Nanobody edits against very short patch repair endonuclease

The target is very short patch repair endonuclease: MADNLTTEQRTKCMSNIRSKWTDQEKKIHSYLKANKIKHQMHPALSGSPDLLLKNTNTAIFLHGCFWHKCPKCYKEPKSNKEYWLPKIENNVKRDRKNVKLLKSEGFLILKVWEHQIKKDFDKVLRKLVKNGI

The starting nanobody, numbered sequentially along its chain, is: EVQLVESGGGVVQPGGSLRLSCAASGFTLSDYYNYWYRQAAGIERELIASISTGGKTRYVDSVKGRFTISRDNSENTMYLQMNSLRAEDTGLYYCASRRTGDVDRLDDFESYWGQGTLVTVSS

The two are predicted to dock like this:
């Protein structure tokens, strides 16, 4: 038993480890490059934001609407509440802690929700450029 | 109702100094991240200095050591002290404010901009 991680511990590790270079992140990266916006994908900052807009010191979080309890989209799970509700509440608490820490380090924080990307990705891209110059 | 108004621009000789002001009305400046931008002819607008809600300052390399951003919360005004001015500092200077915090949606962020004040550095 060299690996003693429980299923719950492994699930927590995976939920904290983000897939890098999703299709959305590749498109964002290409768009920012094309518009000459200085940025860093997956910067080593508190809370592991998805990217940093360097000029404006803006940390960007790309949030799934269910997992991060989006104010517009979130609906309480209909089943298995004892499993899901603690996970979602832990994510919300972690999000608040990370935002507070990044603010104290002098960052501006911008959250981009899944529903915003689905609704109008071009608008999200333009907003990122505007907030990066 | 919400306004940022820049003032203090003018004509100055190389090596001279100017102090720009950015007065805010309709909102509290210290609740926002505040920025100075400039735009020279034929060049895109560039960020040159910023001050966070907590007072941390940042500068681009071309102005470090010459320009100082500051904020007077009692006057709801921020400043840009520009020393050792050079011809390449000529341009329109804009202030801007962006709200951060626990805003959960991109569409809810507010950005306010001034109209600009002209700085000309020439002999």

All structures and effects described here come from computation, and none has been measured in an experiment.

Round 1 changes the binder's Arg98 to Phe in CDR3. The arginine lies against target Leu108 and hydrogen-bonds to the backbone of target Lys130. Predicted affinity falls sharply, and the starting design remains the baseline. The variant has no reliable binding pose, so the cause is uncertain, though a rigid ring cannot supply arginine's hydrogen bond.

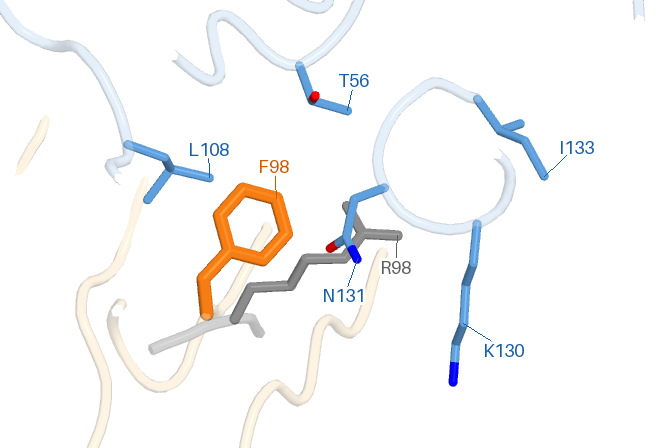
Arg98 to Phe, with the old side chain in gray, the new one in orange, and target residues including Thr56, Leu108 and Lys130 in blue. Here and below, any dashes link polar atoms that lie close in one sampled model; the text goes by what most predictions agree on, which may be fewer bonds.

Round 2 combines Tyr33 to Leu in CDR1 with Leu106 to Tyr in CDR3. Tyr33 covers target Gly106, Phe107 and Leu108 and hydrogen-bonds to the Phe107 backbone, while Leu106 rests on target Leu110, Val124 and Lys127. The pair is predicted to be very harmful and is dropped. The nanobody cannot be placed with confidence, and this round cannot apportion the blame.

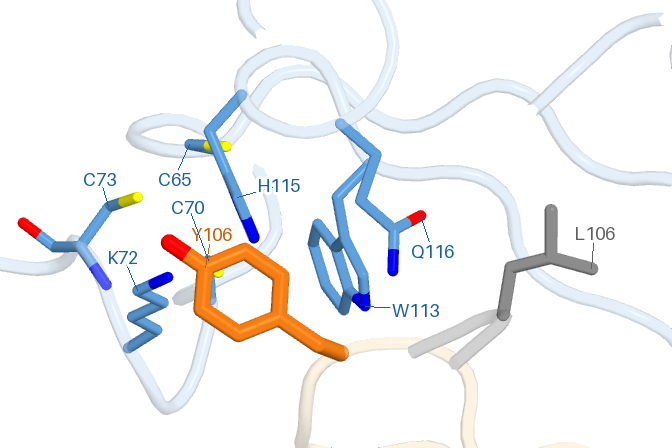
Leu106 to Tyr, with the variant laid onto the earlier pose, near target Cys70, Trp113, His115 and Gln116.

Round 3 makes two CDR3 edits, Gly101 to Gln and Arg105 to Tyr. The old residues only graze target Ile109 and Gln116, respectively. The predicted effect is strongly negative, so the baseline stands. Again no dependable pose emerges. The loop may need glycine's backbone freedom, but neither edit is tested alone.

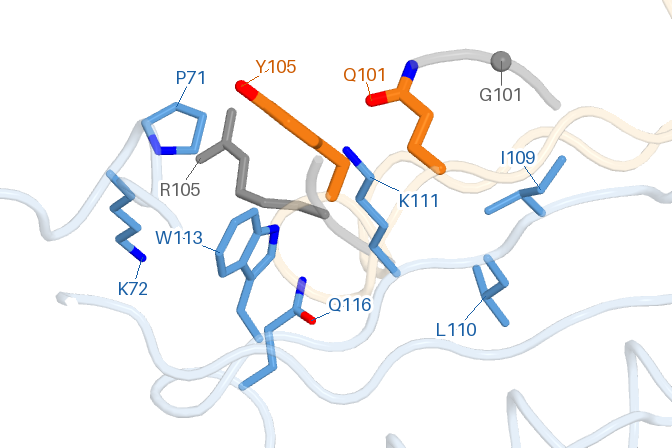
Gly101 to Gln and Arg105 to Tyr, with the variant laid onto the earlier pose, near target Ile109, Lys111, Trp113 and Gln116.

Round 4 changes Val103 to Asn, at a CDR3 position that just brushes target Lys111. Predicted affinity rises, and Asn103 joins the baseline. The asparagine hardly touches Lys111 either, but the pose shifts. Binder Tyr37 gains a hydrogen bond to the backbone of target Asn55, and binder Asp104 gains a salt bridge with target Lys103 and contact with target Ile109. The benefit is probably indirect, through how the nanobody sits.

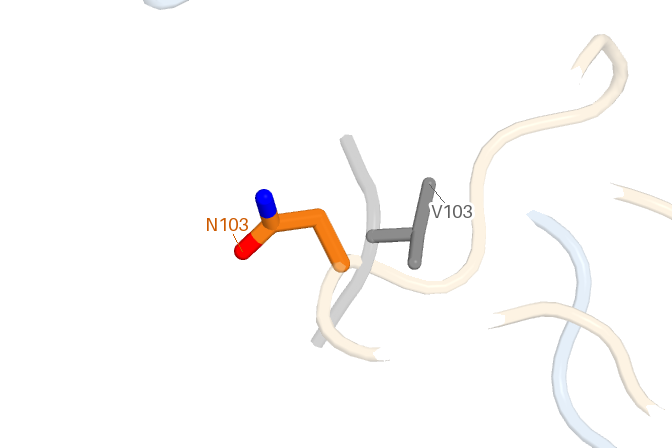
Val103 to Asn, with no target residue close enough to draw.

Round 5 tries Asp107 to Glu in CDR3, where the aspartate forms a salt bridge with target Lys127. Predicted affinity is essentially unchanged, and Asp107 stays. The longer glutamate hydrogen-bonds to target Gln116 instead, apparently an even trade of polar contacts.

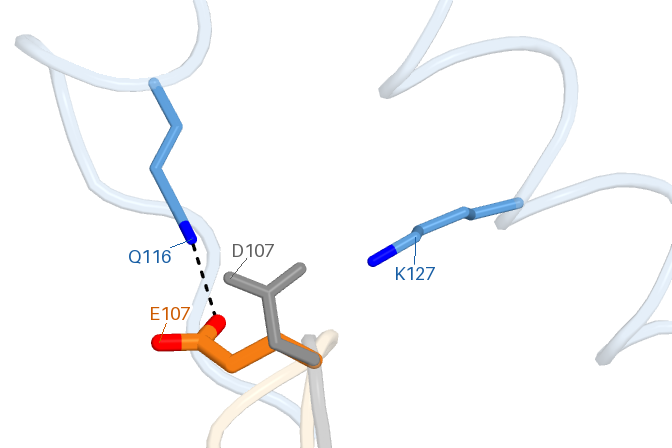
Asp107 to Glu, with target Gln116 and Lys127.

Round 6 changes the binder's Leu106 to Asp, replacing the side chain that sits on target Leu110, Val124 and Lys127. This is expected to hurt badly and is not kept. The aspartate merely skims target Lys123. Nearby, binder Asp104 loses its salt bridge to target Lys103, its contact with Ile109 and its backbone hydrogen bond with Lys111. A short, charged group likely cannot settle on this largely nonpolar patch, and the adjoining loop loosens with it.

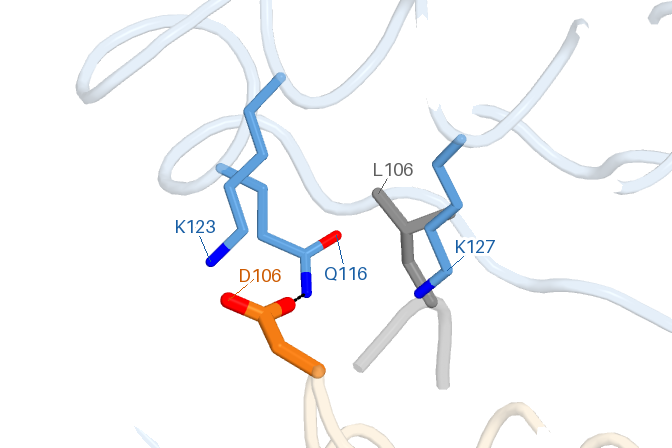
Leu106 to Asp, with the old binder laid onto the new pose, near target Gln116, Lys123 and Lys127.

In round 7 the edit is Phe109 to Lys in CDR3, where the ring leans on target Asn131. Predicted affinity falls steeply, leaving the baseline as it was. The lysine touches target Leu110 and hydrogen-bonds to Asn131, but binder Tyr37 loses its bond to target Asn55 and binder Trp113 leaves target Ile133. Those losses, or the cost of putting a charge beside a leucine, may outweigh the local gains.

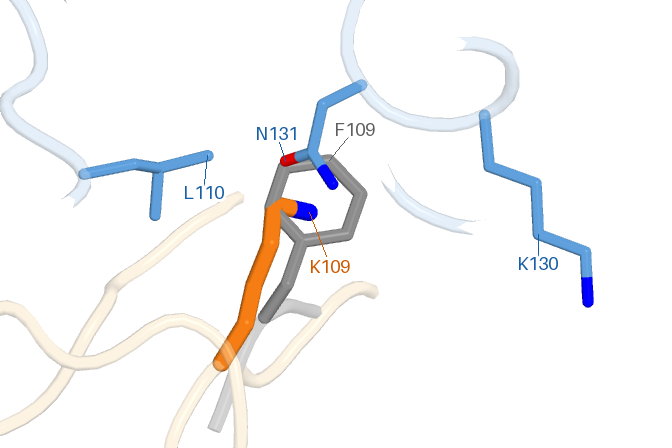
Phe109 to Lys, with target Leu110, Lys130 and Asn131.

Round 8 changes Tyr35 to Thr in CDR1. The tyrosine presses against target Thr56 and hydrogen-bonds to its backbone. The edit is predicted to be harmful, and Tyr35 is retained. Threonine makes no lasting contact, presumably because it is too short. Binder Tyr33 also switches hydrogen-bond partners, and binder Arg58 comes off target Asn57.

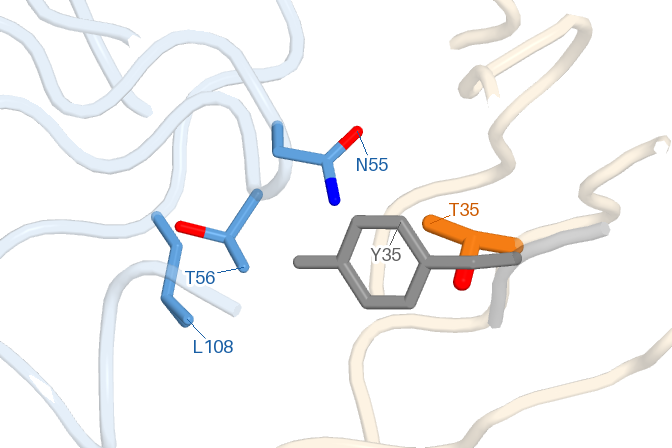
Tyr35 to Thr, with target Asn55, Thr56 and Leu108.

Round 9 tries Leu106 to Gln, again at the binder's contact with target Leu110, Val124 and Lys127. The predicted effect is negative, so leucine stays. Glutamine finds no stable partner, and binder Asp104 loses the same interactions as in round 6. Polarity even without charge seems to be a poor match for this patch.

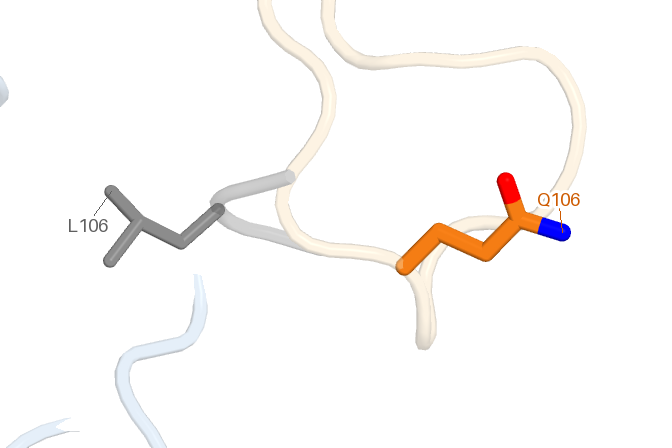
Leu106 to Gln, with the old binder laid onto the new pose and no target residue close enough to draw.

Round 10 edits the same leucine, over the same patch, as Leu106 to Arg. Predicted affinity falls, and the edit is set aside. Arginine holds no steady contact, and binder Asp104 suffers the same losses once more. With acidic, neutral polar and basic replacements all disfavored, the likely requirement is nonpolar surface.

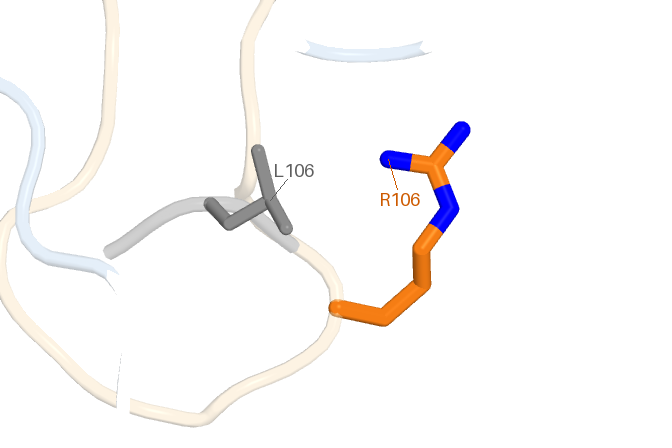
Leu106 to Arg, with the old binder laid onto the new pose and no target residue within drawing range.

Round 11 changes Asp104 to Pro in CDR3. The aspartate pairs with target Lys103, touches Ile109 and Lys111, and shares a backbone-to-backbone hydrogen bond with Lys111. The edit is predicted to be severely harmful and is discarded. Proline touches only target Leu110, which binder Leu106 no longer reaches. Its constrained backbone and missing amide hydrogen probably prevent pairing with this target strand.

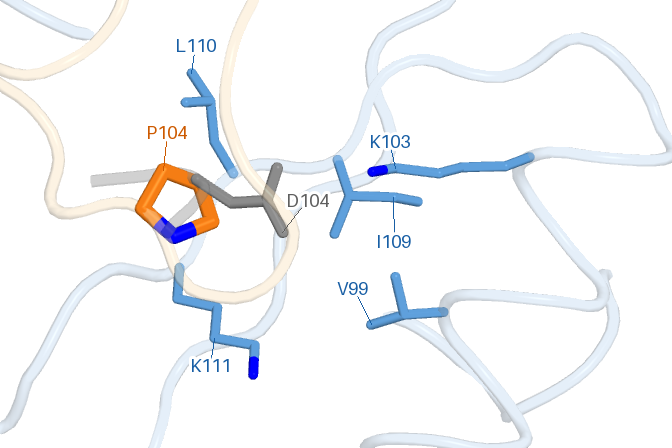
Asp104 to Pro, with target Lys103, Ile109, Leu110 and Lys111.

Round 12 tests Tyr33 to Leu alone. The CDR1 tyrosine still spans target Gly106, Phe107 and Leu108, with a hydrogen bond to the Phe107 backbone. The edit is expected to help, and Leu33 enters the baseline. Leucine keeps the Gly106 and Leu108 contacts, while the backbone of binder Leu47 gains a hydrogen bond to target Asn55. The tyrosine's hydrogen bond thus looks dispensable, though with other contacts also lost, the gain has no clear explanation.

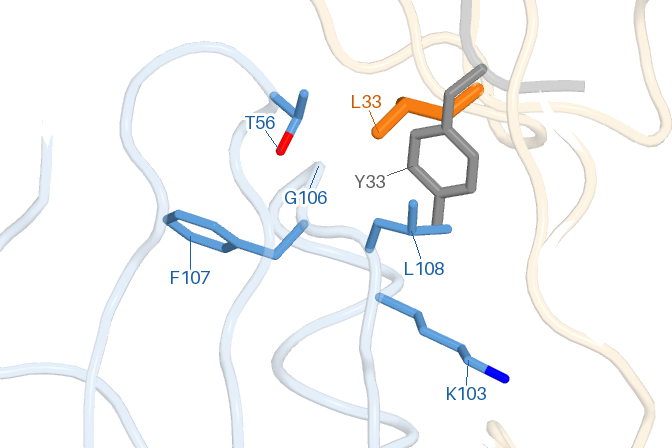
Tyr33 to Leu, with target Gly106, Phe107 and Leu108.

Round 13 pairs Asp104 to Tyr with Phe109 to Val, both in CDR3. The aspartate engages target Lys103, Ile109 and Lys111, and the phenylalanine touches target Asn131. Predicted affinity rises, and both edits are carried forward. Tyr104 preserves the backbone bond with target Lys111, hydrogen-bonds to Lys103, and spreads across Val99, Lys103 and Ile109 through Lys111. Val109 sits on target Leu110. Binder Leu106 now also reaches target Val112 and Leu128, and binder Leu33 reaches target Phe107. Broader nonpolar packing plausibly repays the lost salt bridge, but neither edit can be credited separately.

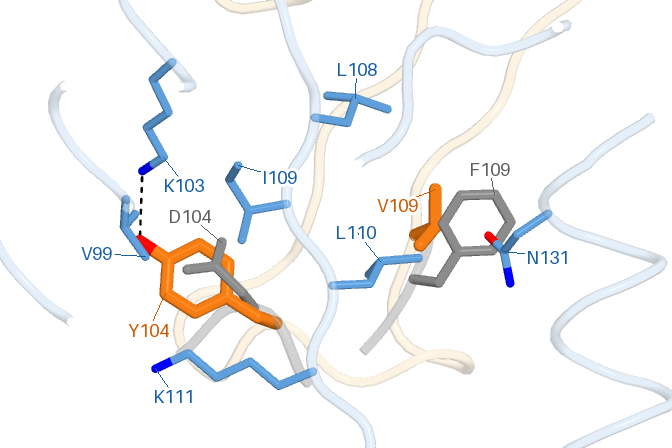
Asp104 to Tyr and Phe109 to Val, with target Val99, Lys103, Leu110, Lys111 and Asn131.

Round 14 reverses an earlier edit with Leu33 to Tyr, where the leucine now lies on target Gly106, Phe107 and Leu108. The predicted effect is neutral, and Leu33 stays. Tyrosine recovers its hydrogen bond to the Phe107 backbone but gives up Gly106. Leucine's earlier advantage apparently depends on the rest of the interface.

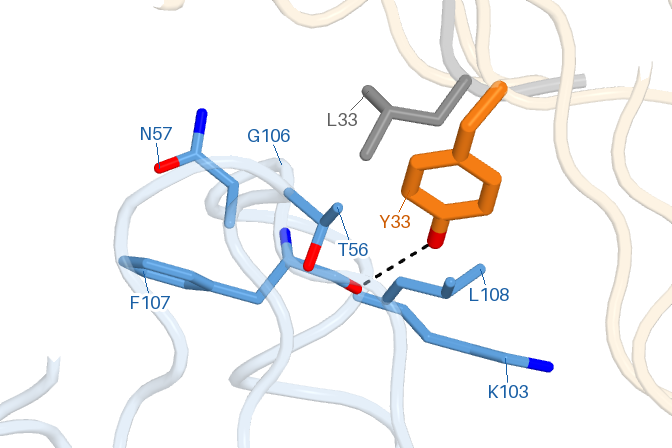
Leu33 to Tyr, with target Gly106, Phe107 and Leu108.

Round 15 changes Thr100 to Ser, a CDR3 position resting on target Leu108 and Leu110. The edit is predicted to be harmless but no improvement, so the baseline holds. Serine loses Leu110 and hydrogen-bonds to the backbone of target Ile109, which may offset the missing methyl group.

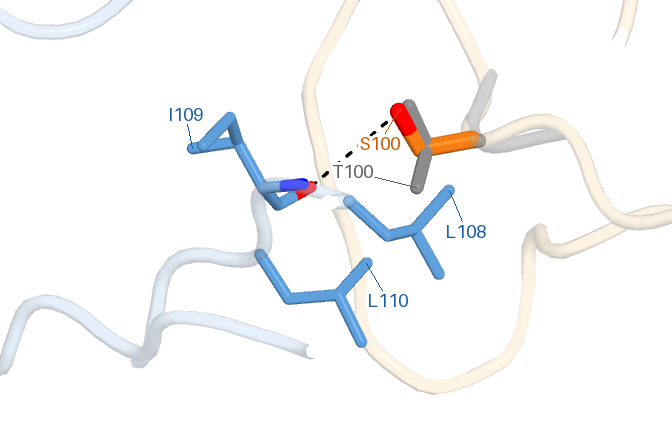
Thr100 to Ser, with target Leu108, Ile109 and Leu110.

Round 16 combines Tyr35 to Leu in CDR1 with Arg105 to Val in CDR3. The tyrosine contacts and hydrogen-bonds to target Thr56, whereas the arginine scarcely meets target Leu110. Together they are expected to hurt, and neither is kept. Val105 is just as peripheral, while Leu35 has no persistent contact. The resemblance to round 8 points to the lost tyrosine, although a contribution from Val105 cannot be excluded.

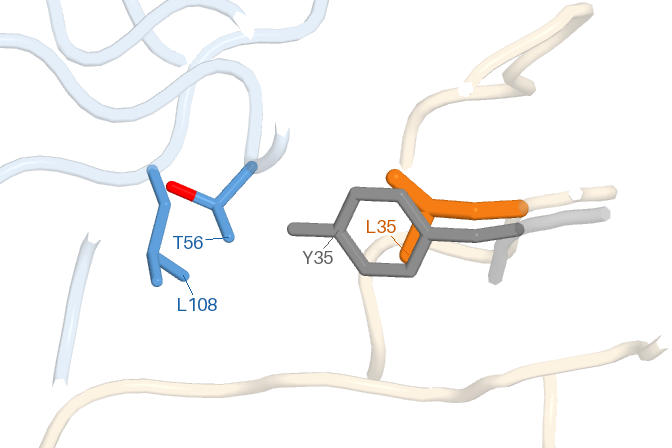
Tyr35 to Leu, with target Thr56 and Leu108.

Round 17 tries Leu106 to Tyr alone. The binder's leucine now contacts target Leu110, Val112, Val124, Lys127 and Leu128. Predicted affinity holds about level, and leucine remains. The tyrosine keeps target Val112, Val124 and Lys127, adds Gln116, and makes a backbone bond with Lys111, so its ring seems to provide adequate nonpolar surface. This variant carries both Leu33 and Tyr106, the pair from round 2, which suggests that the edits adopted at positions 103, 104 and 109 change what the interface tolerates.

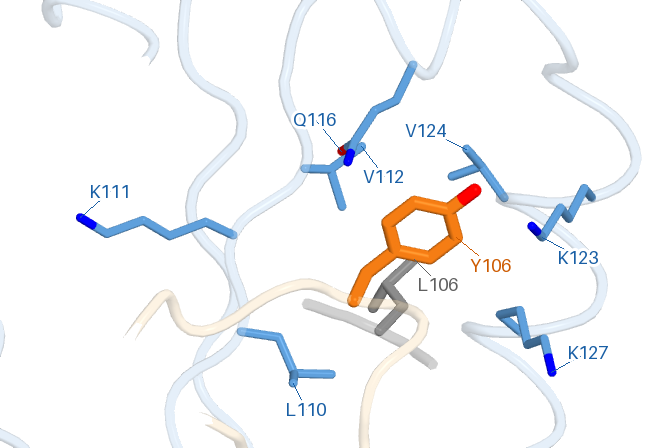
Leu106 to Tyr, with target Leu110, Val112, Gln116, Val124 and Lys127.

Round 18 changes Thr100 to Ile, at the binder's contact with target Leu108 and Leu110. There is little change in predicted affinity, and Thr100 stays. Isoleucine touches the same leucines, while binder Leu33 and Leu106 shed some contacts. The position appears to accept modestly sized side chains with or without a hydroxyl.

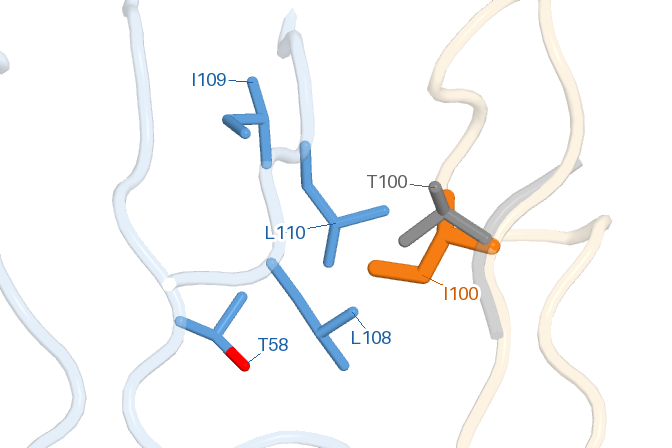
Thr100 to Ile, with target Thr58, Leu108, Ile109 and Leu110.

The best design is the one from round 13, carrying Tyr33 to Leu, Val103 to Asn, Asp104 to Tyr and Phe109 to Val. Its predicted affinity is far above that of the start, and its interface is modelled with confidence.

Its sequence is: EVQLVESGGGVVQPGGSLRLSCAASGFTLSDYLNYWYRQAAGIERELIASISTGGKTRYVDSVKGRFTISRDNSENTMYLQMNSLRAEDTGLYYCASRRTGDNYRLDDVESYWGQGTLVTVSS

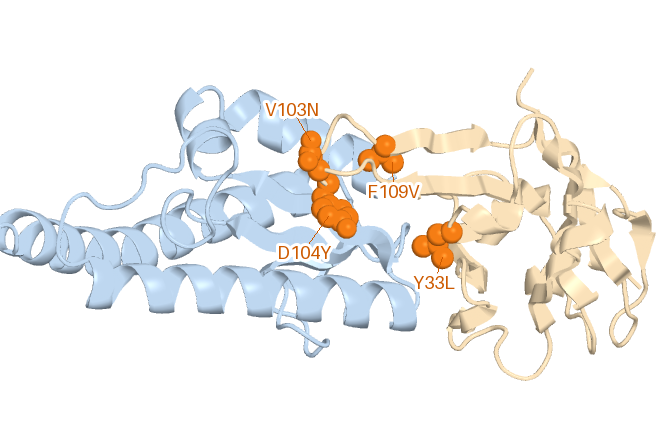
The whole final complex, with the target in pale blue, the binder in pale orange, and the side chains that differ from the start as orange spheres.

The predictions favor a binder that lays CDR3 along the target strand from Phe107 to Val112 and covers the nonpolar surface between it and the neighboring helices. Binder position 106 needs a largely hydrophobic side chain, with leucine favored and tyrosine comparable in the final setting. Position 104 needs a backbone able to pair with target Lys111, and does best as tyrosine together with valine at 109. Asparagine at 103 is favored despite making almost no contact. In CDR1, Tyr35 supplies the reach and hydrogen bond to target Thr56, and position 33 accepts leucine or tyrosine. There is also latitude at binder position 100, for threonine, serine or isoleucine, and at 107, for either acidic residue.

The predictions argue against aspartate, glutamine or arginine at binder position 106, proline at 104, lysine at 109, shorter side chains at 35, phenylalanine in place of Arg98, and the combination of Gln101 with Tyr105.